Target sequence, UPF0102 protein D3H65_14215 from Bacteroidota: MARHNETGKKGELLAADYLQQQGFTILHSNWRHQRYEIDIIATRGDILHFIEVKTRQSLSYGLPEESVTHKKIRSIVTAGVAFQYQYPAWKRVQYDVLSIVITGQETPEYLFIEDVYL

Starting binder sequence, a nanobody (VHH): EVQLVESGGGVVQPGGSLRLSCAASGFTFSDYTLYWYRQAAGIERELIAAIKPDGRIRYVDSVKGRFTISRDNSENTMYLQMNSLRAEDTGLYYCATVLLTDDEIYRLYWGQGTLVTVSS

Predicted starting complex, target first:
């Protein structure tokens, strides 16, 4: 219950910090509009990034998640189109996945997978 | 099976050059974006360059003007030409691709990595 929600909240904060260190400007965290949800909307240069954040605790064996369902990607793309309709000045967009493993004793591990939608 | 095999790593002085290769098999090479990532000691893997099926290319700022990514679809091989190498370029270089599998999952696949050491 509380651990799952706390892991997600911590992951969102870590993701925003990581992305800012990588030169992104965060426009929205947890963007919701009608049925649409996007974890992070950010920019770097003239590209608008729609970013899915996946977070896991390190108490179990495993590296950052290296996969995402096609259904989830399609959902993010659909939400991104809705965002662009409201903000049509953005012409270049990208769909990314940021995986984070939260560790109790070390810095988190990050895997940033850019441009997953073809 | 999907395989990505890097080669061309080695030890080089600052200002030097290396050319990395990534030989790919087990998927339709020409249909997918290919990536170079690198991993320095104590740091997560970071994307450094990508090349799309249509030939569009992306570089991170730290390598722009020094590295050139290319692909040869007839040989199922991607390349990274690295010039003007610096100490901070030291690391393990991985080629990667993201494939949509039959079970409707986008999966990231990696090679074993090839080590590049830039030492003065």
């Amino acid at each position: 219950m509380a651990r799952h929600n706390e892991t997600g909240k911590k992951g969102e904060l870590l993701a925003a910090d990581y992305l800012q260190q990588q030169g992104f400007t965060i426009l929205h965290s947890n963007w919701r509009h009608q049925r649409y949800e996007i974890d992070i909307i950010a920019t770097r240069g003239d590209i608008l990034h729609f970013i899915e954040v996946k977070t896991r605790q390190s108490l179990s064996y495993g590296l950052p998640e290296e996969s995402v369902t096609h259904k989830k990607i399609r959902s993010i793309v659909t939400a991104g189109v809705a965002f662009q309709y409201q903000y049509p000045a953005w012409k270049r967009v990208q769909y990314d996945v940021l995986s984070i493993v939260i560790t109790g004793q070390e810095t988190p591990e990050y895997l940033f997978i850019e441009d997953v939608y073809l | 099976e999907v395989q990505l095999v890097e080669s061309g790593g080695g030890v080089v002085q600052p200002g030097g050059s290396l050319r990395l290769s990534c030989a790919a098999s087990g998927f339709t090479f020409s249909d997918y974006t290919l990536y170079w990532y690198r991993q320095a000691a104590g740091i997560e893997r970071e994307l450094i360059a990508a090349i799309k099926p249509d030939g569009r290319i992306r570089y991170v700022d730290s390598v722009k003007g020094r590295f050139t990514i290319s692909r040869d679809n007839s040989e199922n091989t991607m390349y990274l030409q690295m010039n003007s190498l610096r100490a901070e370029d030291t690391g393990l270089y991985y080629c990667a691709t993201v494939l949509l599998t039959d079970d409707e999952i986008y999966r990231l696949y990696w090679g074993q990595g090839t080590l590049v050491t830039v030492s003065s």

Structures and binding outcomes alike are in silico predictions, drawn from a model of the interface and not from measurement. Numbering runs sequentially along each chain and follows no antibody scheme.

The site centres on two target strands, E66 to T69 and E109 to E114. The first leads into a helix bearing H70, I73 and R74, the second into a loop from D115 to L118. The binder's CDR3 pairs backbone to backbone with the first strand, while its framework, CDR1 and CDR2 meet the second strand and the loop. All substitutions are in the binder, and each mutant is built on the running best, initially the starting design.

## Mutant 1: Y35L and R58S

Y35 in CDR1 hydrogen-bonds to the backbone of target E114 and D115. R58 in CDR2 forms a salt bridge with target E114 but lies near the target's positive R44. Once Y35L and R58S are in the sequence, affinity is predicted to be lower. No reliable pose emerges. Losing the hydroxyl and the salt bridge may outweigh any relief of repulsion, though the two effects cannot be separated here.

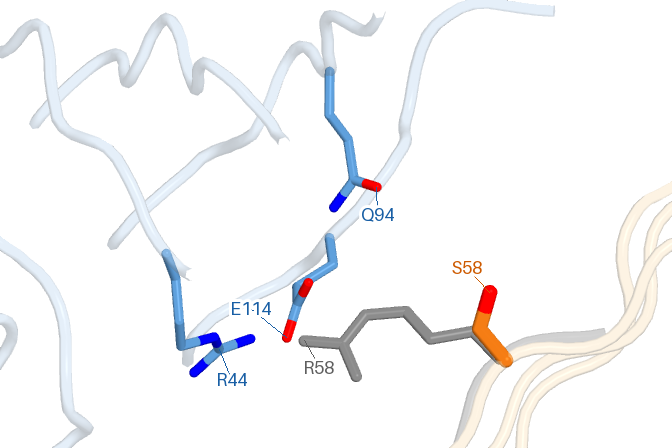
R58S laid onto the earlier design's pose, with the old side chain gray, the new one orange, and target R44, Q94 and E114 blue. Only one of the repeated predictions is pictured each time, with dashes for its possible hydrogen bonds; the description keeps to bonds found in a majority of the models.

## Mutant 2: P53L

P53 in CDR2 has no steady contact with the target. The substitution under evaluation is P53L, and the result is a tighter predicted binder than the running best. L53 makes no consistent contact either, so contacts do not explain the gain. Removing proline's backbone constraint may let the loop settle differently. P53L is carried forward.

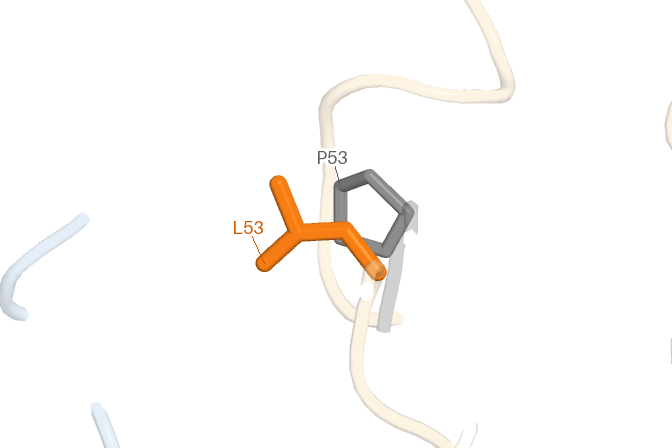
P53L, with no target residue close enough to be drawn.

## Mutant 3: Y106F

Y106 in CDR3 pairs its backbone with target V68 and rests against H70, I73, V116 and L118. Y106F on the target: probable large impairment. The model cannot place this mutant with confidence. Only the hydroxyl is removed, which suggests that the ring's polar tip matters, although no specific hydrogen bond accounts for it.

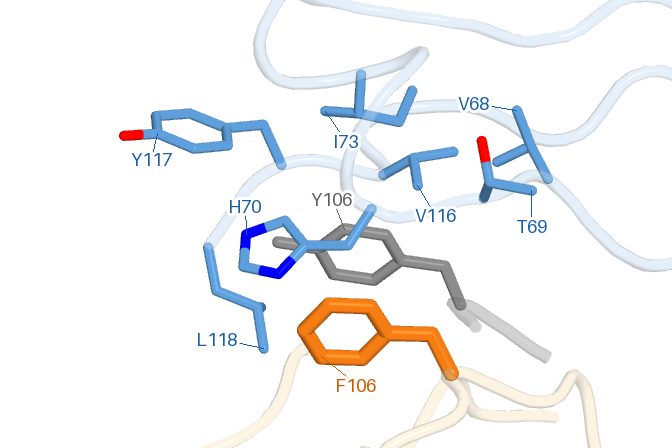
Y106F laid onto the earlier design's pose, with target V68, T69, H70, I73, V116, Y117 and L118.

## Mutant 4: R56S

R56 in CDR2 sits near a like charge, target R92. Predicted binding verdict, R56S in the binder: about steady. S56 has no lasting target contact. Removing the charge brings no clear benefit, so the repulsion is probably mild. The running best keeps R56.

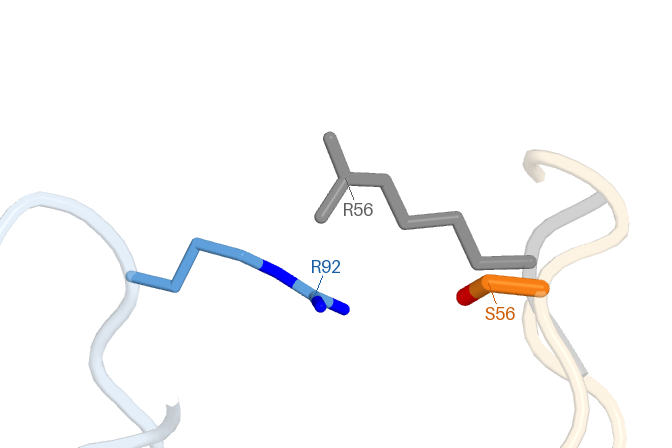
R56S with target R92.

## Mutant 5: L108F

L108 in CDR3 makes a backbone hydrogen bond with target E66 and packs against E66, L111 and I113. Comment on L108F: seems to hurt predicted binding. F108 keeps the bond and the packing with E66 and I113 but loses L111, and binder Y106 loses target V116. The larger, flat ring probably fits less well than branched leucine.

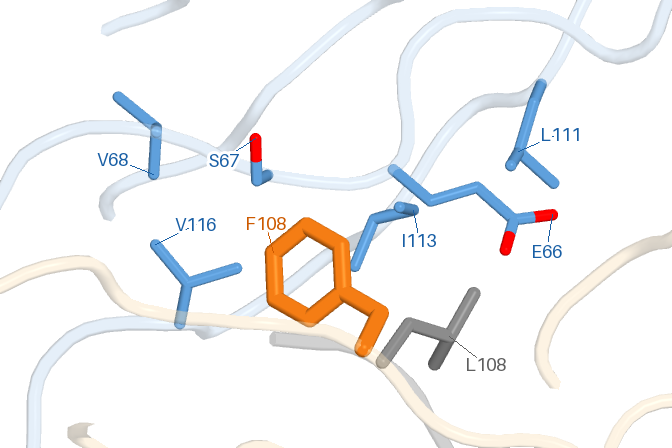
L108F with target E66, S67, V68, L111, I113 and V116.

## Mutant 6: R107E

R107 in CDR3 lies against target S67. Once R107E is in the sequence, expected affinity is much lower. The mutant has no dependable binding geometry. Charge reversal would put a carboxylate near target E66, and repulsion there could disturb the backbone pairing on either side.

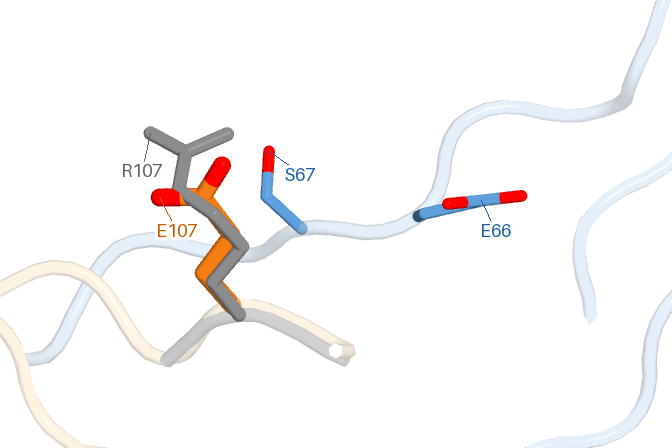
R107E with target E66 and S67.

## Mutant 7: Y35P

Binder Y35 leans on target E114 and hydrogen-bonds to the backbone of E114 and D115. Under evaluation is Y35P, and the result is modelled as a far looser binder than the running best. Its placement is uncertain. Proline cannot supply tyrosine's contacts and may also distort the nanobody's own backbone.

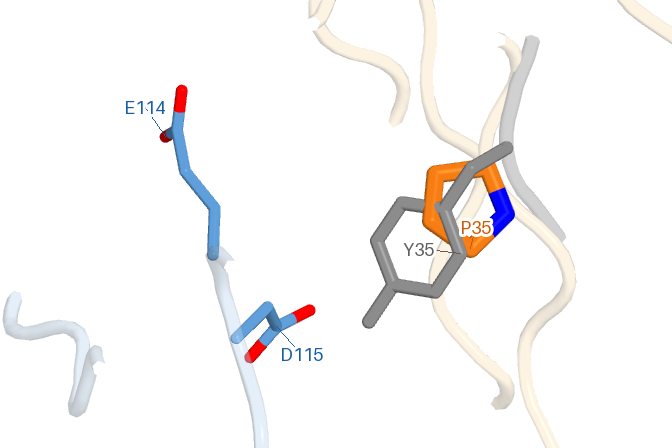
Y35P with target E114 and D115.

## Mutant 8: L108N

Binder L108 touches target E66 and the nonpolar pair L111 and I113. L108N on the target: probable severe impairment. No convincing complex is predicted. Asparagine is close to leucine in size but polar, and burying its amide against hydrocarbon is likely to be costly.

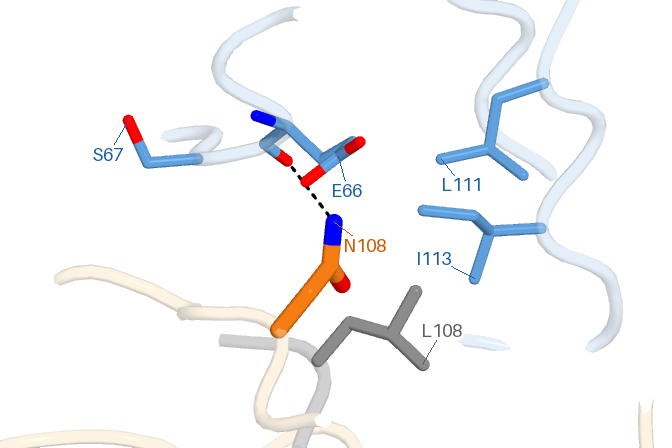
L108N with target E66, S67, L111 and I113.

## Mutant 9: L100Q

L100 in CDR3 rests on target H70, at the start of the helix. Computed binding verdict, L100Q in the binder: greatly worsened. The pose is too uncertain to show new contacts. Leucine probably gives the histidine ring a nonpolar surface, and perhaps supports CDR3 itself, in a way that flexible, polar glutamine does not.

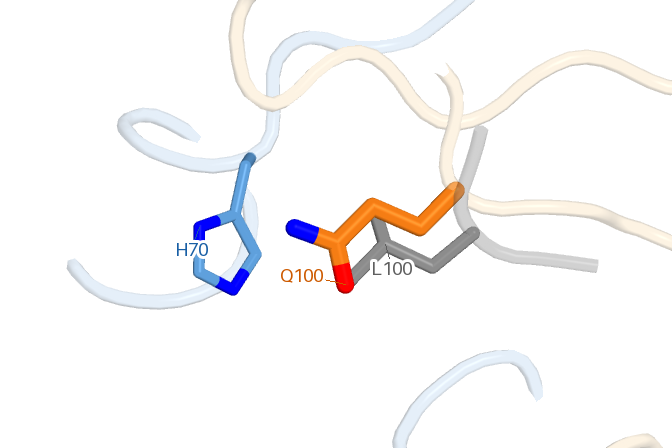
L100Q with target H70.

## Mutant 10: E104Q

E104 in CDR3 holds target H70 through backbone pairing and a further hydrogen bond. Comment on E104Q: seems to hurt binding in the model. Q104 keeps these bonds, so the contacts leave the drop unexplained. The negative charge may be useful near target R74, which forms a salt bridge with E104 in the starting model, though not in the running best.

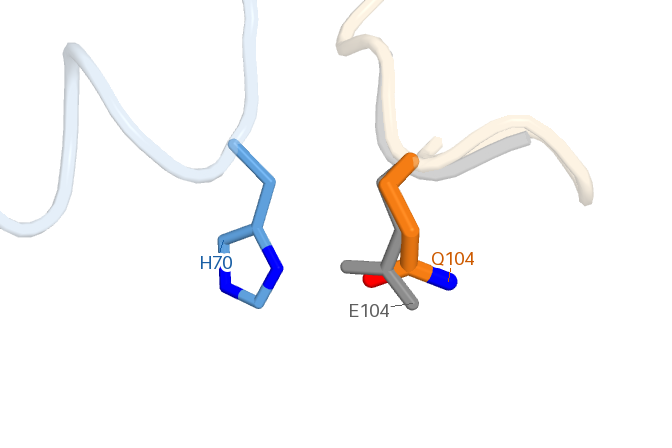
E104Q with target H70.

## Mutant 11: Y32I and D54S

Y32 in CDR1 packs against target L118, while D54 in CDR2 has no regular partner on the target. Once Y32I and D54S are in the sequence, predicted affinity is higher. I32 only grazes L118, S54 gains no partner, and binder I105 loses its packing with target T69. These contacts do not explain the gain, and neither substitution can be credited alone. Both are carried forward.

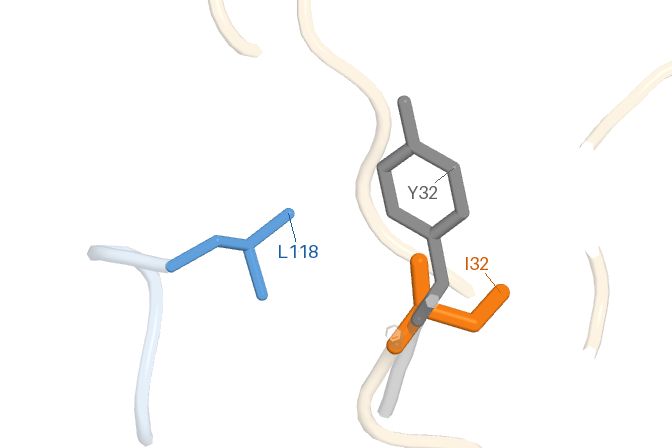
Y32I with target L118.

## Mutant 12: L108P

Binder L108 now packs against target E66 and I113 and still pairs with the E66 backbone. The substitution being evaluated is L108P, and the mutant is expected to bind far more loosely than the running best. The model settles on no clear pose. Proline lacks an amide hydrogen and suits strands poorly, so it probably disrupts both pairing and packing.

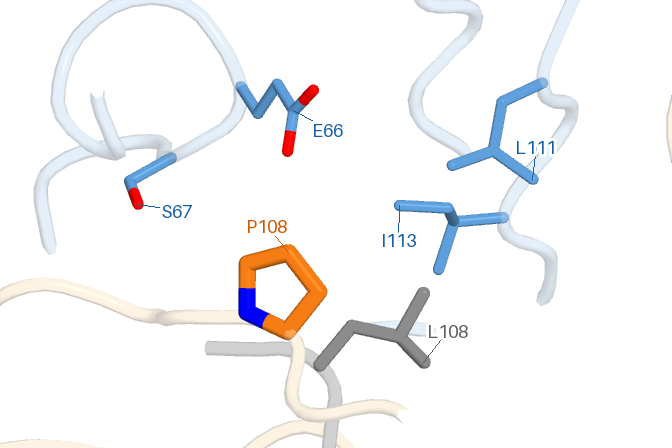
L108P with target E66, S67, L111 and I113.

## Mutant 13: R56T and I57T

In CDR2, R56 lies near target R92, and I57 makes no stable target contact. R56T with I57T on the target: probable large impairment. T56 just brushes R92, T57 gains no contact, and binder R58 loses its packing against target E114. Since R56S is tolerated, I57T may be unsettling the neighbouring R58, but no mutant isolates it.

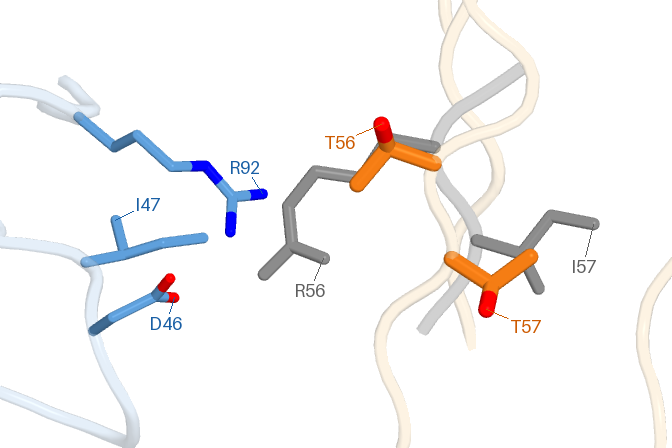
R56T and I57T with target D46, I47 and R92.

## Mutant 14: V98F

V98 in CDR3 only just reaches target I113, V116 and L118. Predicted binding verdict, V98F in the binder: improved. F98 packs against target V68, I113 and V116, apparently filling a nonpolar space that valine leaves open. Elsewhere, binder T33 gains a hydrogen bond to the target D115 backbone, binder Y35 meets target I113, and binder R45 meets target P64. Binder W110 loses its hydrogen bond to target E66. V98F is carried forward.

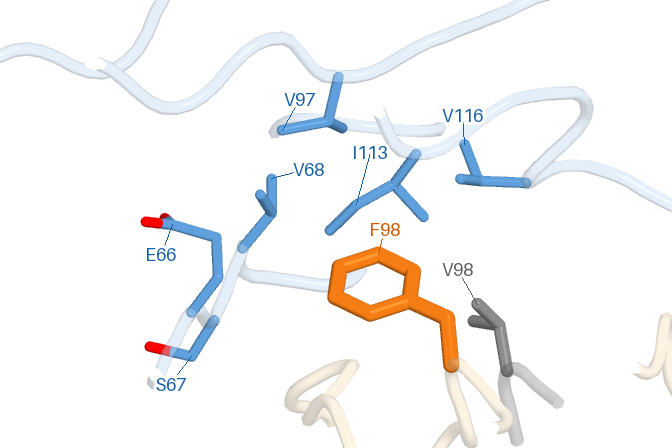
V98F with target E66, S67, V68, V97, I113 and V116.

## Mutant 15: I105G

I105 in CDR3 lightly skims target S67 through H70. Comment on I105G: seems to hurt predicted binding badly. G105 still skims V68 through H70, but binder E104 loses a hydrogen bond to H70. With so little direct contact at stake, the likelier cause is that glycine loosens a segment that β-branched isoleucine helps keep extended.

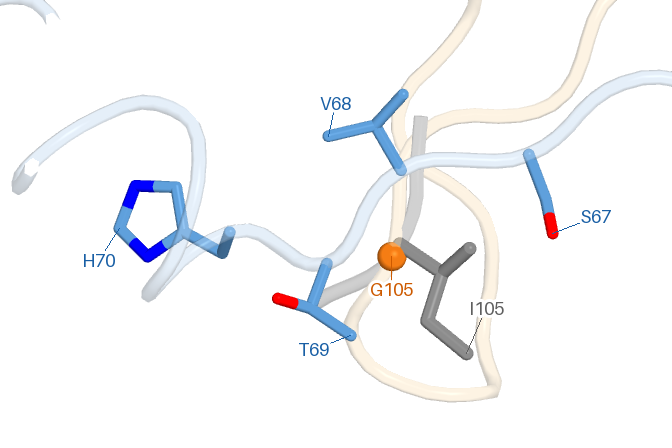
I105G with target S67, V68, T69 and H70.

## Mutant 16: F98L and Y106F

Binder F98 contacts target V68, I113 and V116. Binder Y106 pairs with the target V68 backbone and rests on H70 and I73. Once F98L and Y106F are in the sequence, computed affinity is lower. L98 retains only V116, while F106 keeps tyrosine's contacts and adds packing with V68 and L118. Reduced filling at 98 and the missing hydroxyl may both contribute. The penalty is milder than for Y106F in mutant 3, so the hydroxyl's value may depend on its surroundings.

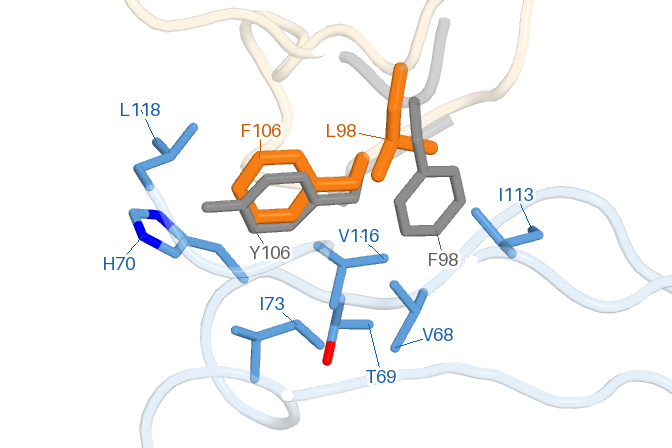
Y106F and F98L with target V68, T69, H70, I73, I113, V116 and L118.

## Mutant 17: R56K

Binder R56 still sits close to the positive target R92. Here R56K is being evaluated, and the result is predicted to bind about as tightly as the running best. K56 makes no persistent contact. Binder Y94 and W110 gain packing with target L63, while binder T33 loses its bond to target D115. As with serine, the side chain at 56 seems to matter little, and R56 stays.

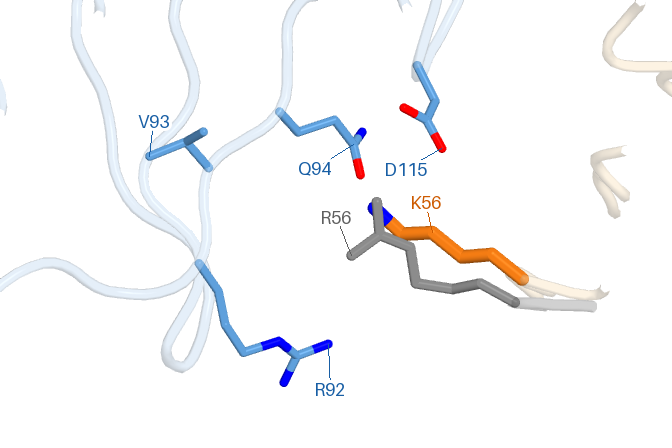
R56K with target R92, V93, Q94 and D115.

## Mutant 18: Y35N

Binder Y35 now lies against target I113 and hydrogen-bonds to the E114 backbone. Y35N on the target: probable impairment. N35 holds neither contact, and binder T33 and E44 lose their bonds to the target backbone at D115 and Y110, respectively. Asparagine can form hydrogen bonds but is probably too short to reach the strand.

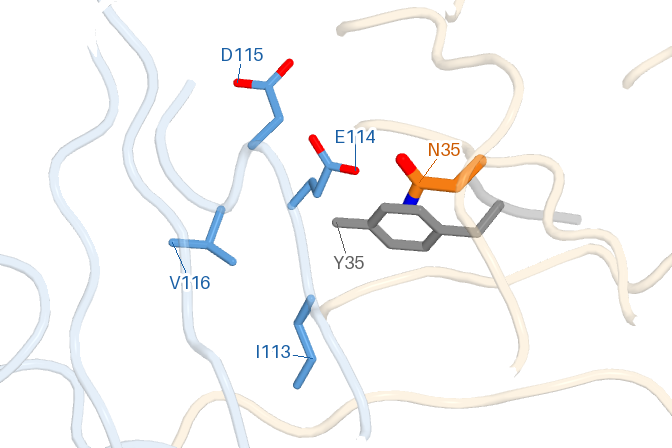
Y35N with target I113, E114, D115 and V116.

## The best design and what the target favors

The overall best is mutant 14, which carries Y32I, P53L, D54S and V98F. Its predicted binding is far better than that of the start, and its modelled interface is moderately confident.

Final sequence: EVQLVESGGGVVQPGGSLRLSCAASGFTFSDITLYWYRQAAGIERELIAAIKLSGRIRYVDSVKGRFTISRDNSENTMYLQMNSLRAEDTGLYYCATFLLTDDEIYRLYWGQGTLVTVSS

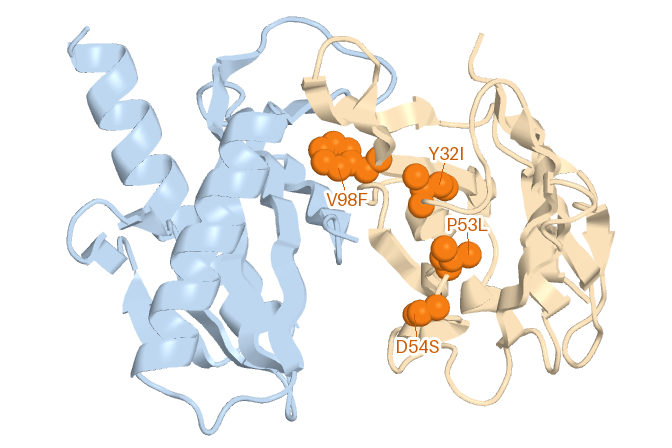
The whole final complex, with the target pale blue, the binder pale orange, and side chains that differ from the start as orange spheres.

The predictions favor a CDR3 whose backbone at 104, 106 and 108 pairs with target H70, V68 and E66. Around that pairing they favor well-fitted nonpolar side chains: phenylalanine at 98 against target V68, I113 and V116, leucine at 108 against I113, and leucine at 100 against H70. Binder E104, I105, Y106 and R107 each outperform the alternative tried, suggesting a preference for an acid, a β-branched residue, a hydroxyl-bearing ring and a non-acidic residue, in that order.

Along the target's second strand and loop, the predictions favor tyrosine at binder position 35, which can both pack and reach the backbone. Binder T33, Y37 and E44 add hydrogen bonds there, and K52 and R58 form salt bridges with target D115 and E114, though none of these is tested alone. Position 56 accepts serine or lysine. The gains from L53 and from I32 with S54 have no clear explanation in the contacts.

The predictions disfavor proline at 35 or 108, glycine at 105, polar amides in place of L100 or L108, a negative charge at 107, and shorter side chains at 35. Added bulk appears to help only where there is room for it: phenylalanine improves predicted binding at 98 and impairs it at 108.